Scientist: The target is a polyketide synthase from leotiomyceta, possibly just one domain of it: MSAPIPVIVCGAMKGMANLVRTKMLPEYDVIYAGYNIAQSKHEVPQIISGNPPPPVSLHTQLGSNDFTVPPRAIITGGGYSEEMFQELYQDCIKACGSKENIPVPFFRASREITTRLAAEGNGPVPSSSEYPAAITERLKNKLKEAGIGPGIEGHGTGSNGEISFF

The starting binder is a nanobody, numbered sequentially along its chain: QVQLQESGGGLVQAGGSLRLSCAASGRTGWIYRMGWFRQAPGKEREFVAAVDLFSGSTYNADSVKGRFTISRDNAKNTVSLQMNSLKPEDTAVYYCAAGVFDSGPVDEYQYWGQGTQVTVSS

Predicted complex (target, then binder):
Amino acid sequence: MSAPIPVIVCGAMKGMANLVRTKMLPEYDVIYAGYNIAQSKHEVPQIISGNPPPPVSLHTQLGSNDFTVPPRAIITGGGYSEEMFQELYQDCIKACGSKENIPVPFFRASREITTRLAAEGNGPVPSSSEYPAAITERLKNKLKEAGIGPGIEGHGTGSNGEISFF
Amino acid sequence: QVQLQESGGGLVQAGGSLRLSCAASGRTGWIYRMGWFRQAPGKEREFVAAVDLFSGSTYNADSVKGRFTISRDNAKNTVSLQMNSLKPEDTAVYYCAAGVFDSGPVDEYQYWGQGTQVTVSS
């Protein structure tokens, strides 16, 4: 069995961050599970540019803080507006020097996809207790489609700084 | 998109209890958190309690911990605030608030009720 694939998840809510982190196992280890948008904007660019903050300063996230293995993806939850995402993304570009130097792709939860699935009866609404499991499965499926998954050792590259929706 | 209607406010003697309710209507499937805030005359509005609808996790301000309990109904569109051991300093207008997934910031409450008066007499 392959080691869990390390990923970064950026959210807005502690309860959702904890549920997503738990449900991403065993396939993915959420090494940074943020629940404060402003702090993630500050901290995530440092992590992906190779300068992770000291673990004692990372109060608003729930992950393992094990940055010894580089993350393979950055995920933002449905709580990220376009403006919030672009601020994070631009800070990542700045910290890495260019878009092409960002070592991982970005995956954004799509409110439009959630709305469509709920309207079709094919997915829960966000207020449902089933939503954390459903959004996590959508994320896992999208990661596998992008070549980021168990048994795909080191082949999830080549999409540096690219943005996908799930 | 979301409308909130509070009920259950009123006059009660110190040491008594009240139960506030807040019914949500409209686009309720997109509510991720509901909460109660209160504002006494001349003071800033303050947080009282909240519940995350997707998990059921609850949060209370320190000033009401052990006395107030927020809960949601099986219908998921209604939250209640059970207020026990009421004190004159709990006198305030109590507002229901909802945080909703939309295209804007999600870390705040976007929808508010009109408020319900709670008056605790000594």
């Amino acid at each position: 069995m392959s080691a869990p694939i390390p990923v970064i998840v950026c959210g807005a809510m502690k309860g959702m961050a904890n549920l997503v982190r738990t449900k991403m196992l065993p396939e993915y280890d959420v090494i940074y599970a943020g629940y404060n948008i402003a702090q993630s904007k500050h901290e995530v660019p440092q992590i992906i540019s190779g300068n992770p903050p000291p673990p004692v300063s990372l109060h608003t996230q729930l992950g393992s803080n094990d940055f010894t293995v580089p993350p393979r993806a950055i995920i933002t939850g449905g709580g990220y507006s376009e403006e919030m995402f672009q601020e994070l993304y631009q800070d990542c570009i700045k910290a890495c020097g260019s878009k092409e130097n960002i070592p991982v792709p970005f995956f954004r939860a799509s409110r439009e996809i959630t709305t469509r699935l709920a309207a079709e009866g094919n997915g829960p609404v966000p207020s449902s207790s089933e939503y954390p499991a459903a959004i996590t499965e959508r994320l896992k499926n999208k990661l596998k489609e992008a070549g980021i998954g168990p048994g795909i050792e080191g082949h999830g590259t080549g999409s540096n700084g690219e943005i996908s929706f799930f | 998109q979301v409308q909130l209607q509070e009920s259950g406010g009123g006059l009660v003697q110190a040491g008594g209890s009240l139960r506030l309710s807040c019914a949500a209507s409209g686009r309720t499937g997109w509510i991720y958190r509901m909460g109660w805030f209160r504002q006494a005359p001349g003071k800033e509005r303050e947080f009282v309690a909240a519940v995350d609808l997707f998990s059921g996790s609850t949060y209370n301000a320190d000033s009401v911990k052990g006395r107030f309990t927020i809960s949601r109904d099986n219908a998921k569109n209604t939250v209640s605030l059970q207020m026990n051991s009421l004190k004159p300093e709990d006198t305030a207008v109590y507002y229901c608030a909802a945080g909703v997934f939309d295209s804007g910031p999600v870390d705040e409450y976007q929808y508010w009720g009109q408020g319900t008066q709670v008056t605790v007499s000594s």

Where does it sit?

Colleague: The target site combines helical residues, including M16, L19, R111 and P132, with loops around M13, G79 and V125 to S129. All structures and binding effects here are computed estimates that no experiment has tested.

Scientist: The first round is D52->T/L53->V/F54->L in CDR2. D52 grazes target M13, L53 rests on target S127, and F54 covers target M13, G15, M16, L19 and P132. What happens?

Colleague: A large predicted loss, with no reliable pose. Leucine may be too small to cover that mostly hydrophobic patch, though any of the three substitutions could be responsible.

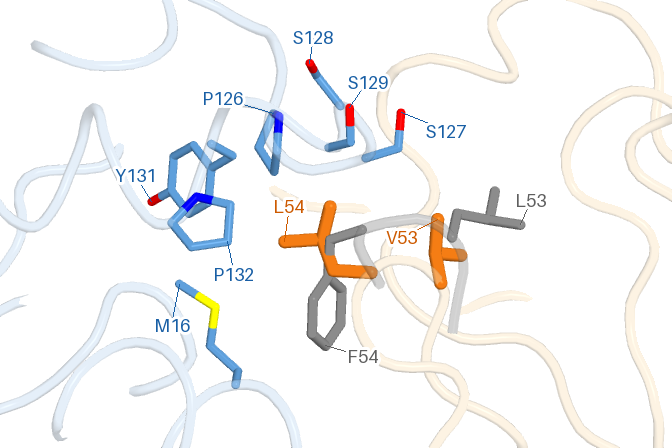
F54->L and L53->V near target M16, S127 and P132, with old side chains gray, new ones orange and target residues blue. These views use one predicted model apiece and draw its polar contacts as dashes; the description keeps to bonds found in a majority of the models.

Scientist: Next is T28->I/F101->L/D102->N/S103->F. T28 brushes target S127. In CDR3, F101 lies on target P126, D102 hydrogen-bonds through its backbone to target R111, and S103 has no steady partner.

Colleague: The predicted loss is again large, and the placement uncertain. Removing a negative charge near the target's arginine could matter, but it isn't tested separately.

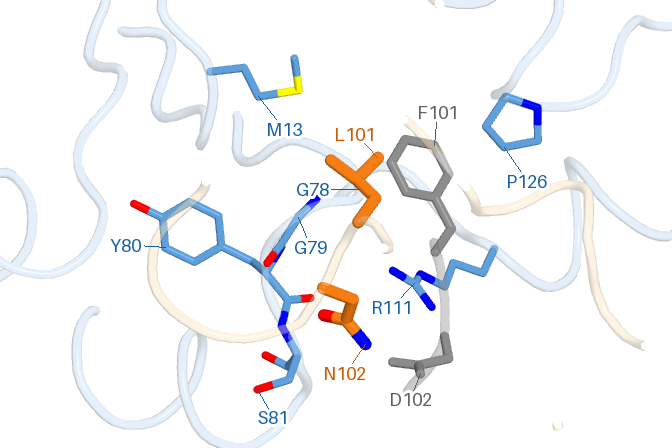
F101->L and D102->N near target G79, R111 and P126.

Scientist: What about W30->Y alone? That CDR1 tryptophan sits against target T114, T115 and P126.

Colleague: It brings a large predicted loss and leaves no dependable pose. Tyrosine is still aromatic, so this surface probably needs the breadth of tryptophan's double ring.

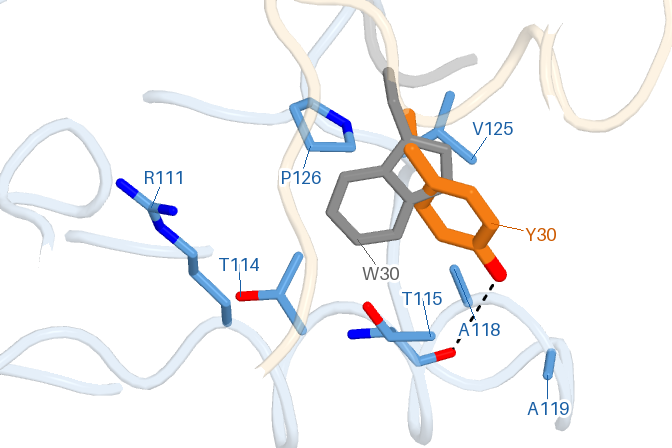
W30->Y near target T114, T115 and P126.

Scientist: And F101->L by itself, replacing the ring on target P126?

Colleague: That is a predicted loss, with no trustworthy placement. In this design, leucine may not make up for the ring's flat contact with proline.

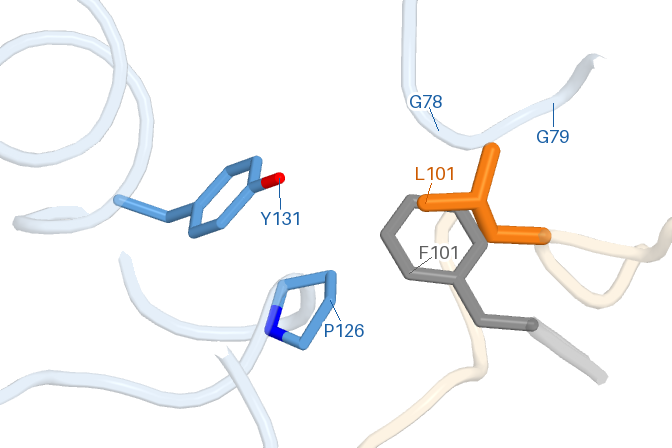
F101->L near target G78, G79 and P126.

Scientist: Then comes D52->A/F54->R/G104->S. D52 skims target M13, F54 covers the patch around target M16, and G104 makes no lasting contact.

Colleague: The models give a large predicted loss and no settled pose. A charged arginine plausibly suits methionine and leucine neighbors poorly, although the other substitutions may contribute.

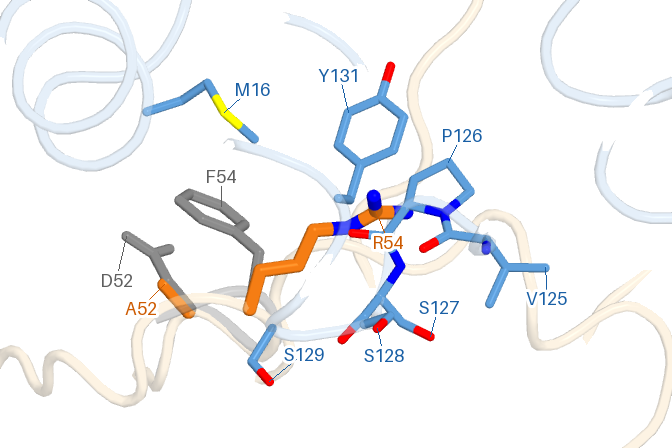
F54->R and D52->A, overlaid on the earlier pose, near target M16 and S127.

Scientist: How does T28->A/G29->R/D52->N/G104->P fare? G29 hydrogen-bonds through its backbone to target S127. T28 and D52 only graze the target, and G104 has no steady partner.

Colleague: No convincing pose emerges, and the predicted loss is large. Glycine allows backbone shapes that arginine and proline resist, so either loop might be distorted.

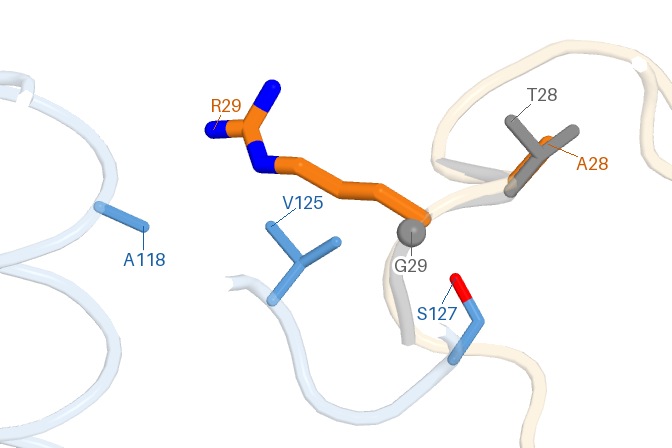
G29->R and T28->A, overlaid on the earlier pose, near target V125 and S127.

Scientist: Consider R27->I/F101->Y/D102->N/S103->W. R27 brushes target T115, F101 meets target P126, D102 bonds to target R111, and S103 lacks a regular contact.

Colleague: Another large predicted loss, without a reliable pose. Like the second round, it neutralizes binder position 102 and adds bulk at 103, which casts suspicion on both without isolating either.

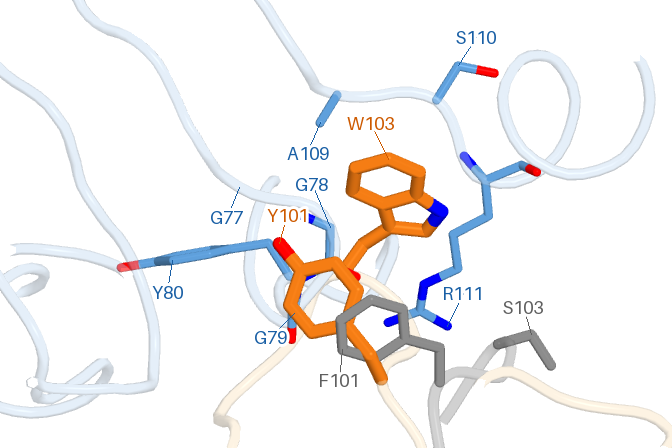
F101->Y and S103->W, overlaid on the earlier pose, near target G78, G79 and R111.

Scientist: Now G29->D/Y32->I/F54->Y/V106->P. G29 bonds to target S127, Y32 lies on target M13, F54 covers the target's M16 patch, and V106 touches target A12 and G79.

Colleague: This gives a predicted gain and becomes the running best. D29 keeps the backbone bonds to target S127 and adds contact with V125. I32 reaches target M13 and P126. Y54 covers the same patch and also hydrogen-bonds to the backbone of target M16. P106 has no steady contact, and L53 loosens from target S127. Adding a polar anchor while keeping the ring plausibly helps, but the credit belongs to all four together.

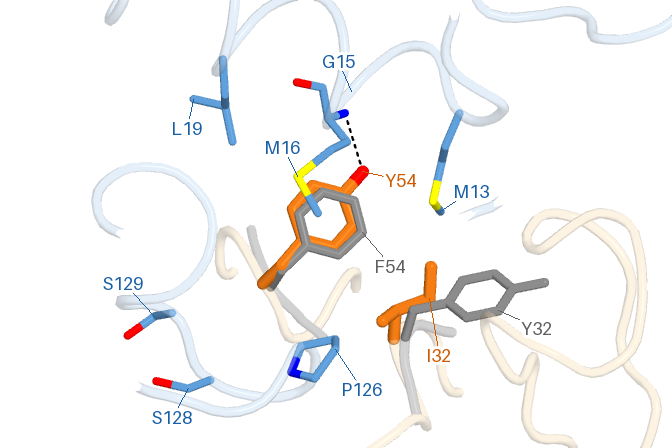
F54->Y and Y32->I near target M13, M16, L19 and P126.

Scientist: From there, D29->F/Y54->F/P106->V. D29 holds target V125 and S127, Y54 bonds to target M16, and P106 has no firm partner.

Colleague: The result is a large predicted loss with no secure placement. F54 and V106 were both in the starting binder, so bulky F29 is a suspect, though losing tyrosine's hydroxyl may also cost something.

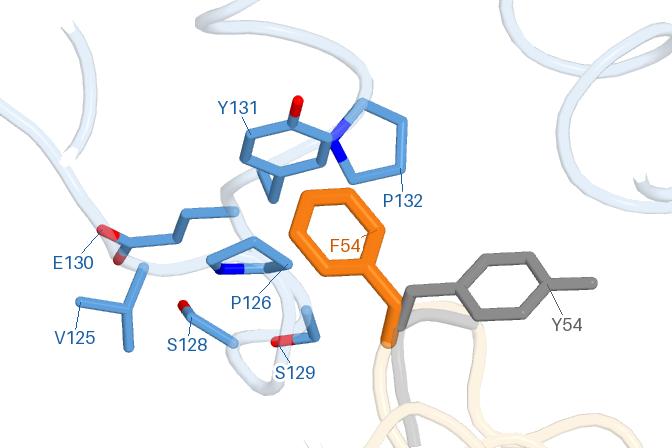
Y54->F, overlaid on the earlier pose, near target P126, S129 and P132.

Scientist: What of I32->T/R33->A/S55->F? I32 touches target M13 and P126, R33 leans on target M13, and S55 just reaches target L19.

Colleague: A predicted loss, and the pose shifts. T32 keeps only target P126, A33 has no steady contact, and F55 spreads over target G15, M16 and L19. Binder F101 gains a backbone bond to target G79 and contact with R111, while binder E108 meets target M84. However, D29 loses its backbone-to-backbone bond with target S127, W30 leaves target R111, and Y54 leaves target G15. The new contacts apparently don't repay those losses and the uncovering of target M13.

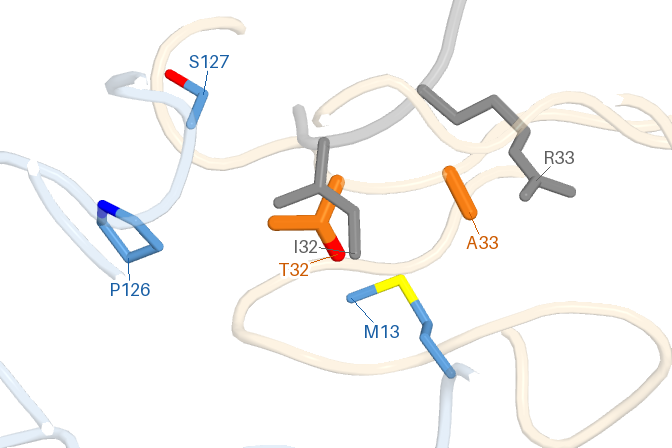
I32->T and R33->A near target M13 and P126.

Scientist: Next, L53->P alone. The leucine now only skims target S127 and S129.

Colleague: It comes out as a large predicted loss, with no dependable pose. Such light contacts don't explain that. Proline may restrict CDR2 unfavorably in this particular design.

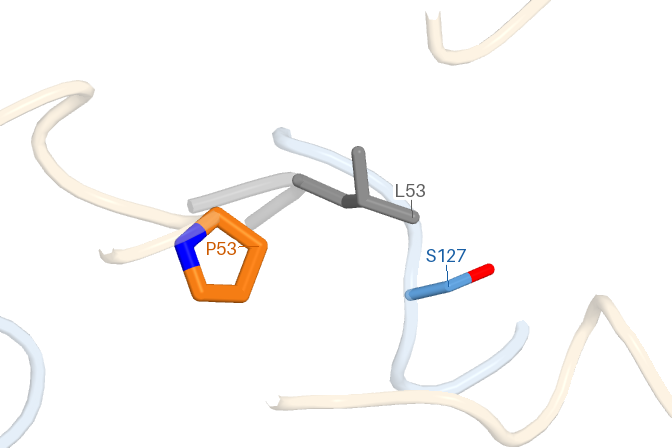
L53->P near target S127.

Scientist: F101->L comes up again, with the ring now against target G78, G79 and P126. What happens here?

Colleague: This time it is a predicted gain, and L101 joins the running best. Leucine touches the same target residues, so the contacts don't explain the reversal. The four substitutions adopted since its earlier test may seat the loop so that a smaller side chain fits better.

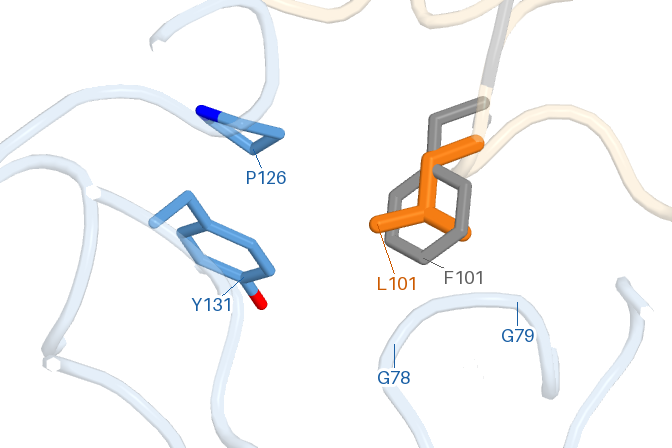
F101->L near target G78, G79 and P126.

Scientist: Then L53->P/G99->L/Y109->F. L53 grazes target S127 and S129, while G99 and Y109 have no steady target contacts.

Colleague: Together they yield a predicted gain and are carried forward. P53 settles against target S127, L99 brushes target M13, and F109 stays without a partner. Proline's effect seems to depend on context: unlike its solo test, this design has L99, L101 and F109, and we can't tell which matters.

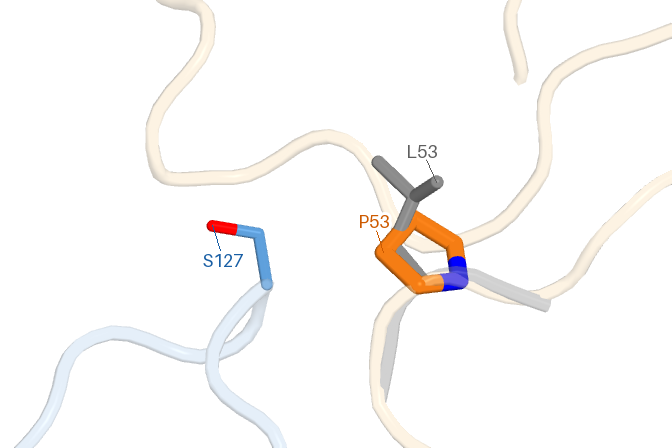
L53->P near target S127.

Scientist: How about D29->S? The aspartate touches target V125, and its backbone bonds to target S127.

Colleague: The predicted loss is large, and the pose becomes uncertain. Serine could make the same backbone bonds, as the original glycine did. That suggests aspartate's side chain matters in this design, perhaps by touching target V125 or shaping CDR1.

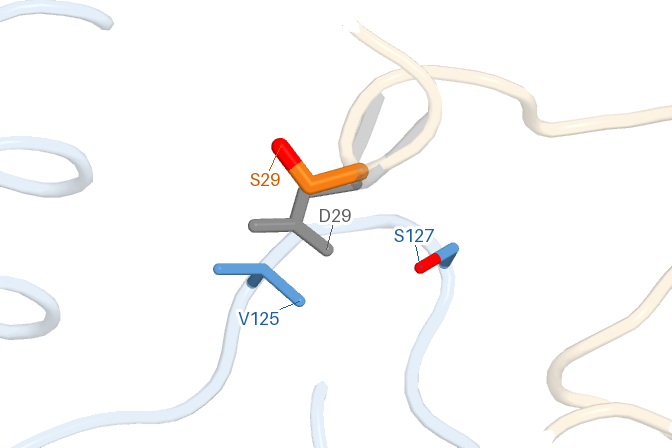
D29->S, overlaid on the earlier pose, near target V125 and S127.

Scientist: And P106->Y? In the running best, this proline now rests on target A12, I37, G79 and M84.

Colleague: A predicted gain makes this the new running best. Y106 keeps target A12, I37 and G79, gives up M84, and hydrogen-bonds to the backbone of G79. Glycine leaves its backbone accessible, which probably suits a side chain that can both pack and hydrogen-bond.

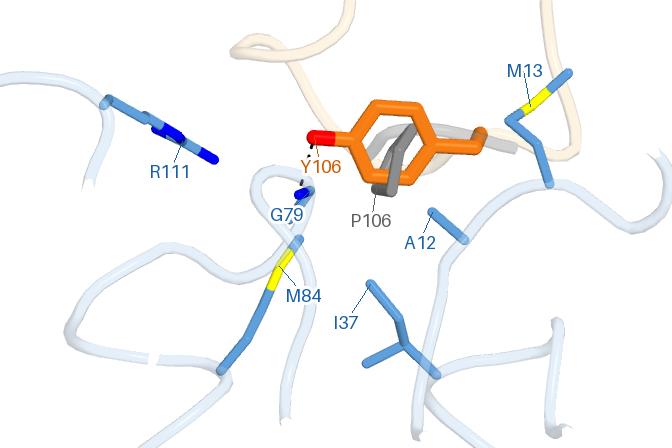
P106->Y near target A12, I37, G79 and M84.

Scientist: What does Y54->S do? The tyrosine covers target G15, M16, L19 and P132 and bonds to the M16 backbone.

Colleague: It causes a large predicted loss. S54 retains only target P132. Binder W30, D52 and S55 pick up target T115, M13 and G15 respectively, while binder L101, D102 and Y106 lose target G79, R111 and I37. A hydroxyl without the ring seems unable to span the patch, and the disturbance reaches CDR3.

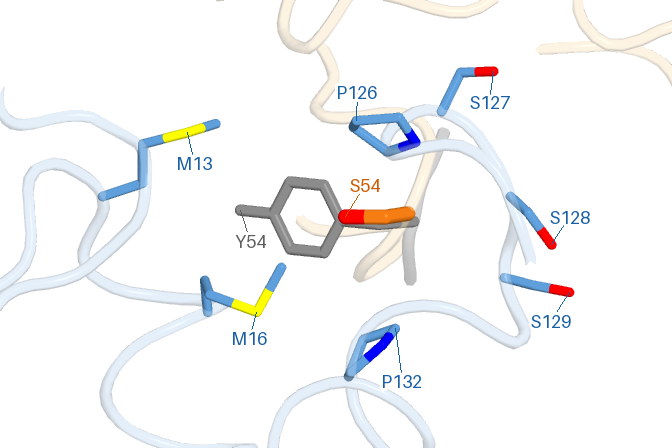
Y54->S near target M13, M16 and P132.

Scientist: And Y54->V, replacing that same ring and its bond to target M16?

Colleague: Valine also gives a large predicted loss, with no reliable pose. Hydrophobicity alone appears insufficient, probably because valine lacks the reach and flat face of an aromatic ring.

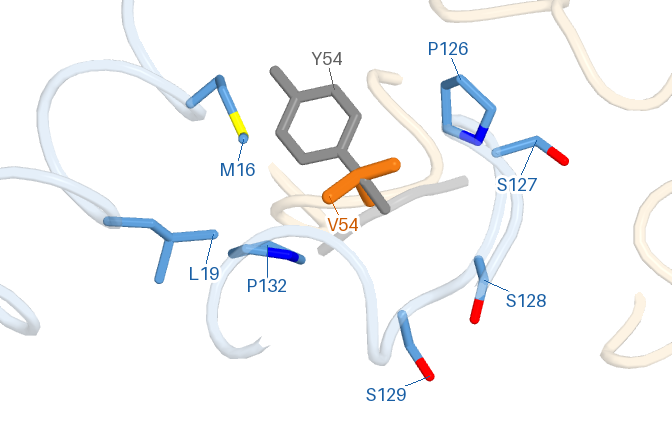
Y54->V near target M16, L19 and P132.

Scientist: Which design is best overall?

Colleague: The one carrying G29->D/Y32->I/L53->P/F54->Y/G99->L/F101->L/V106->Y/Y109->F. It shows a large predicted gain over the start, with a confidently modeled interface: QVQLQESGGGLVQAGGSLRLSCAASGRTDWIIRMGWFRQAPGKEREFVAAVDPYSGSTYNADSVKGRFTISRDNAKNTVSLQMNSLKPEDTAVYYCAALVLDSGPYDEFQYWGQGTQVTVSS

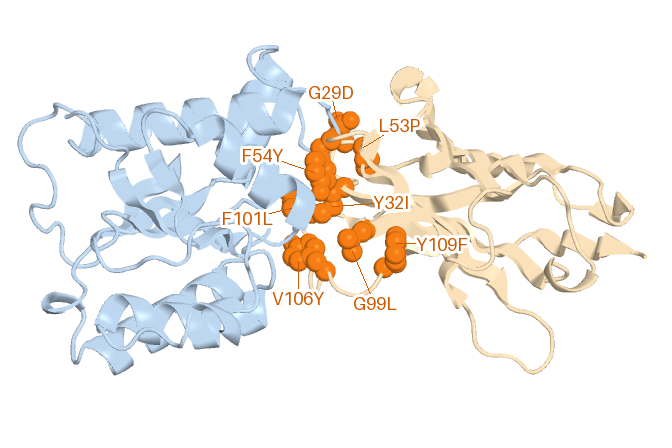
The whole final complex, with the target pale blue, the binder pale orange and side chains that differ from the start as orange spheres.

Scientist: So what does this target want from a binder?

Colleague: The predictions favor large aromatics at three binder positions: W30 against target R111, T114 and P126, Y54 across the M16 patch, and Y106 by target A12, I37 and G79. Both tyrosines also hydrogen-bond to the target's backbone. They favor D29 beside target V125, with its backbone bonded to S127.

Around those anchors, the best design places I32 and L99 on target M13, L101 on target G78, G79 and P126, P53 on target S127, and D102 against target R111. Of these, only L101 has a predicted gain on its own, and both it and P53 depend on the surrounding sequence.

The predictions argue against shrinking binder W30 or Y54, or putting serine at 29. More tentatively, they discourage bulk at 29, stripping contacts from target M13, and neutralizing D102 while enlarging position 103.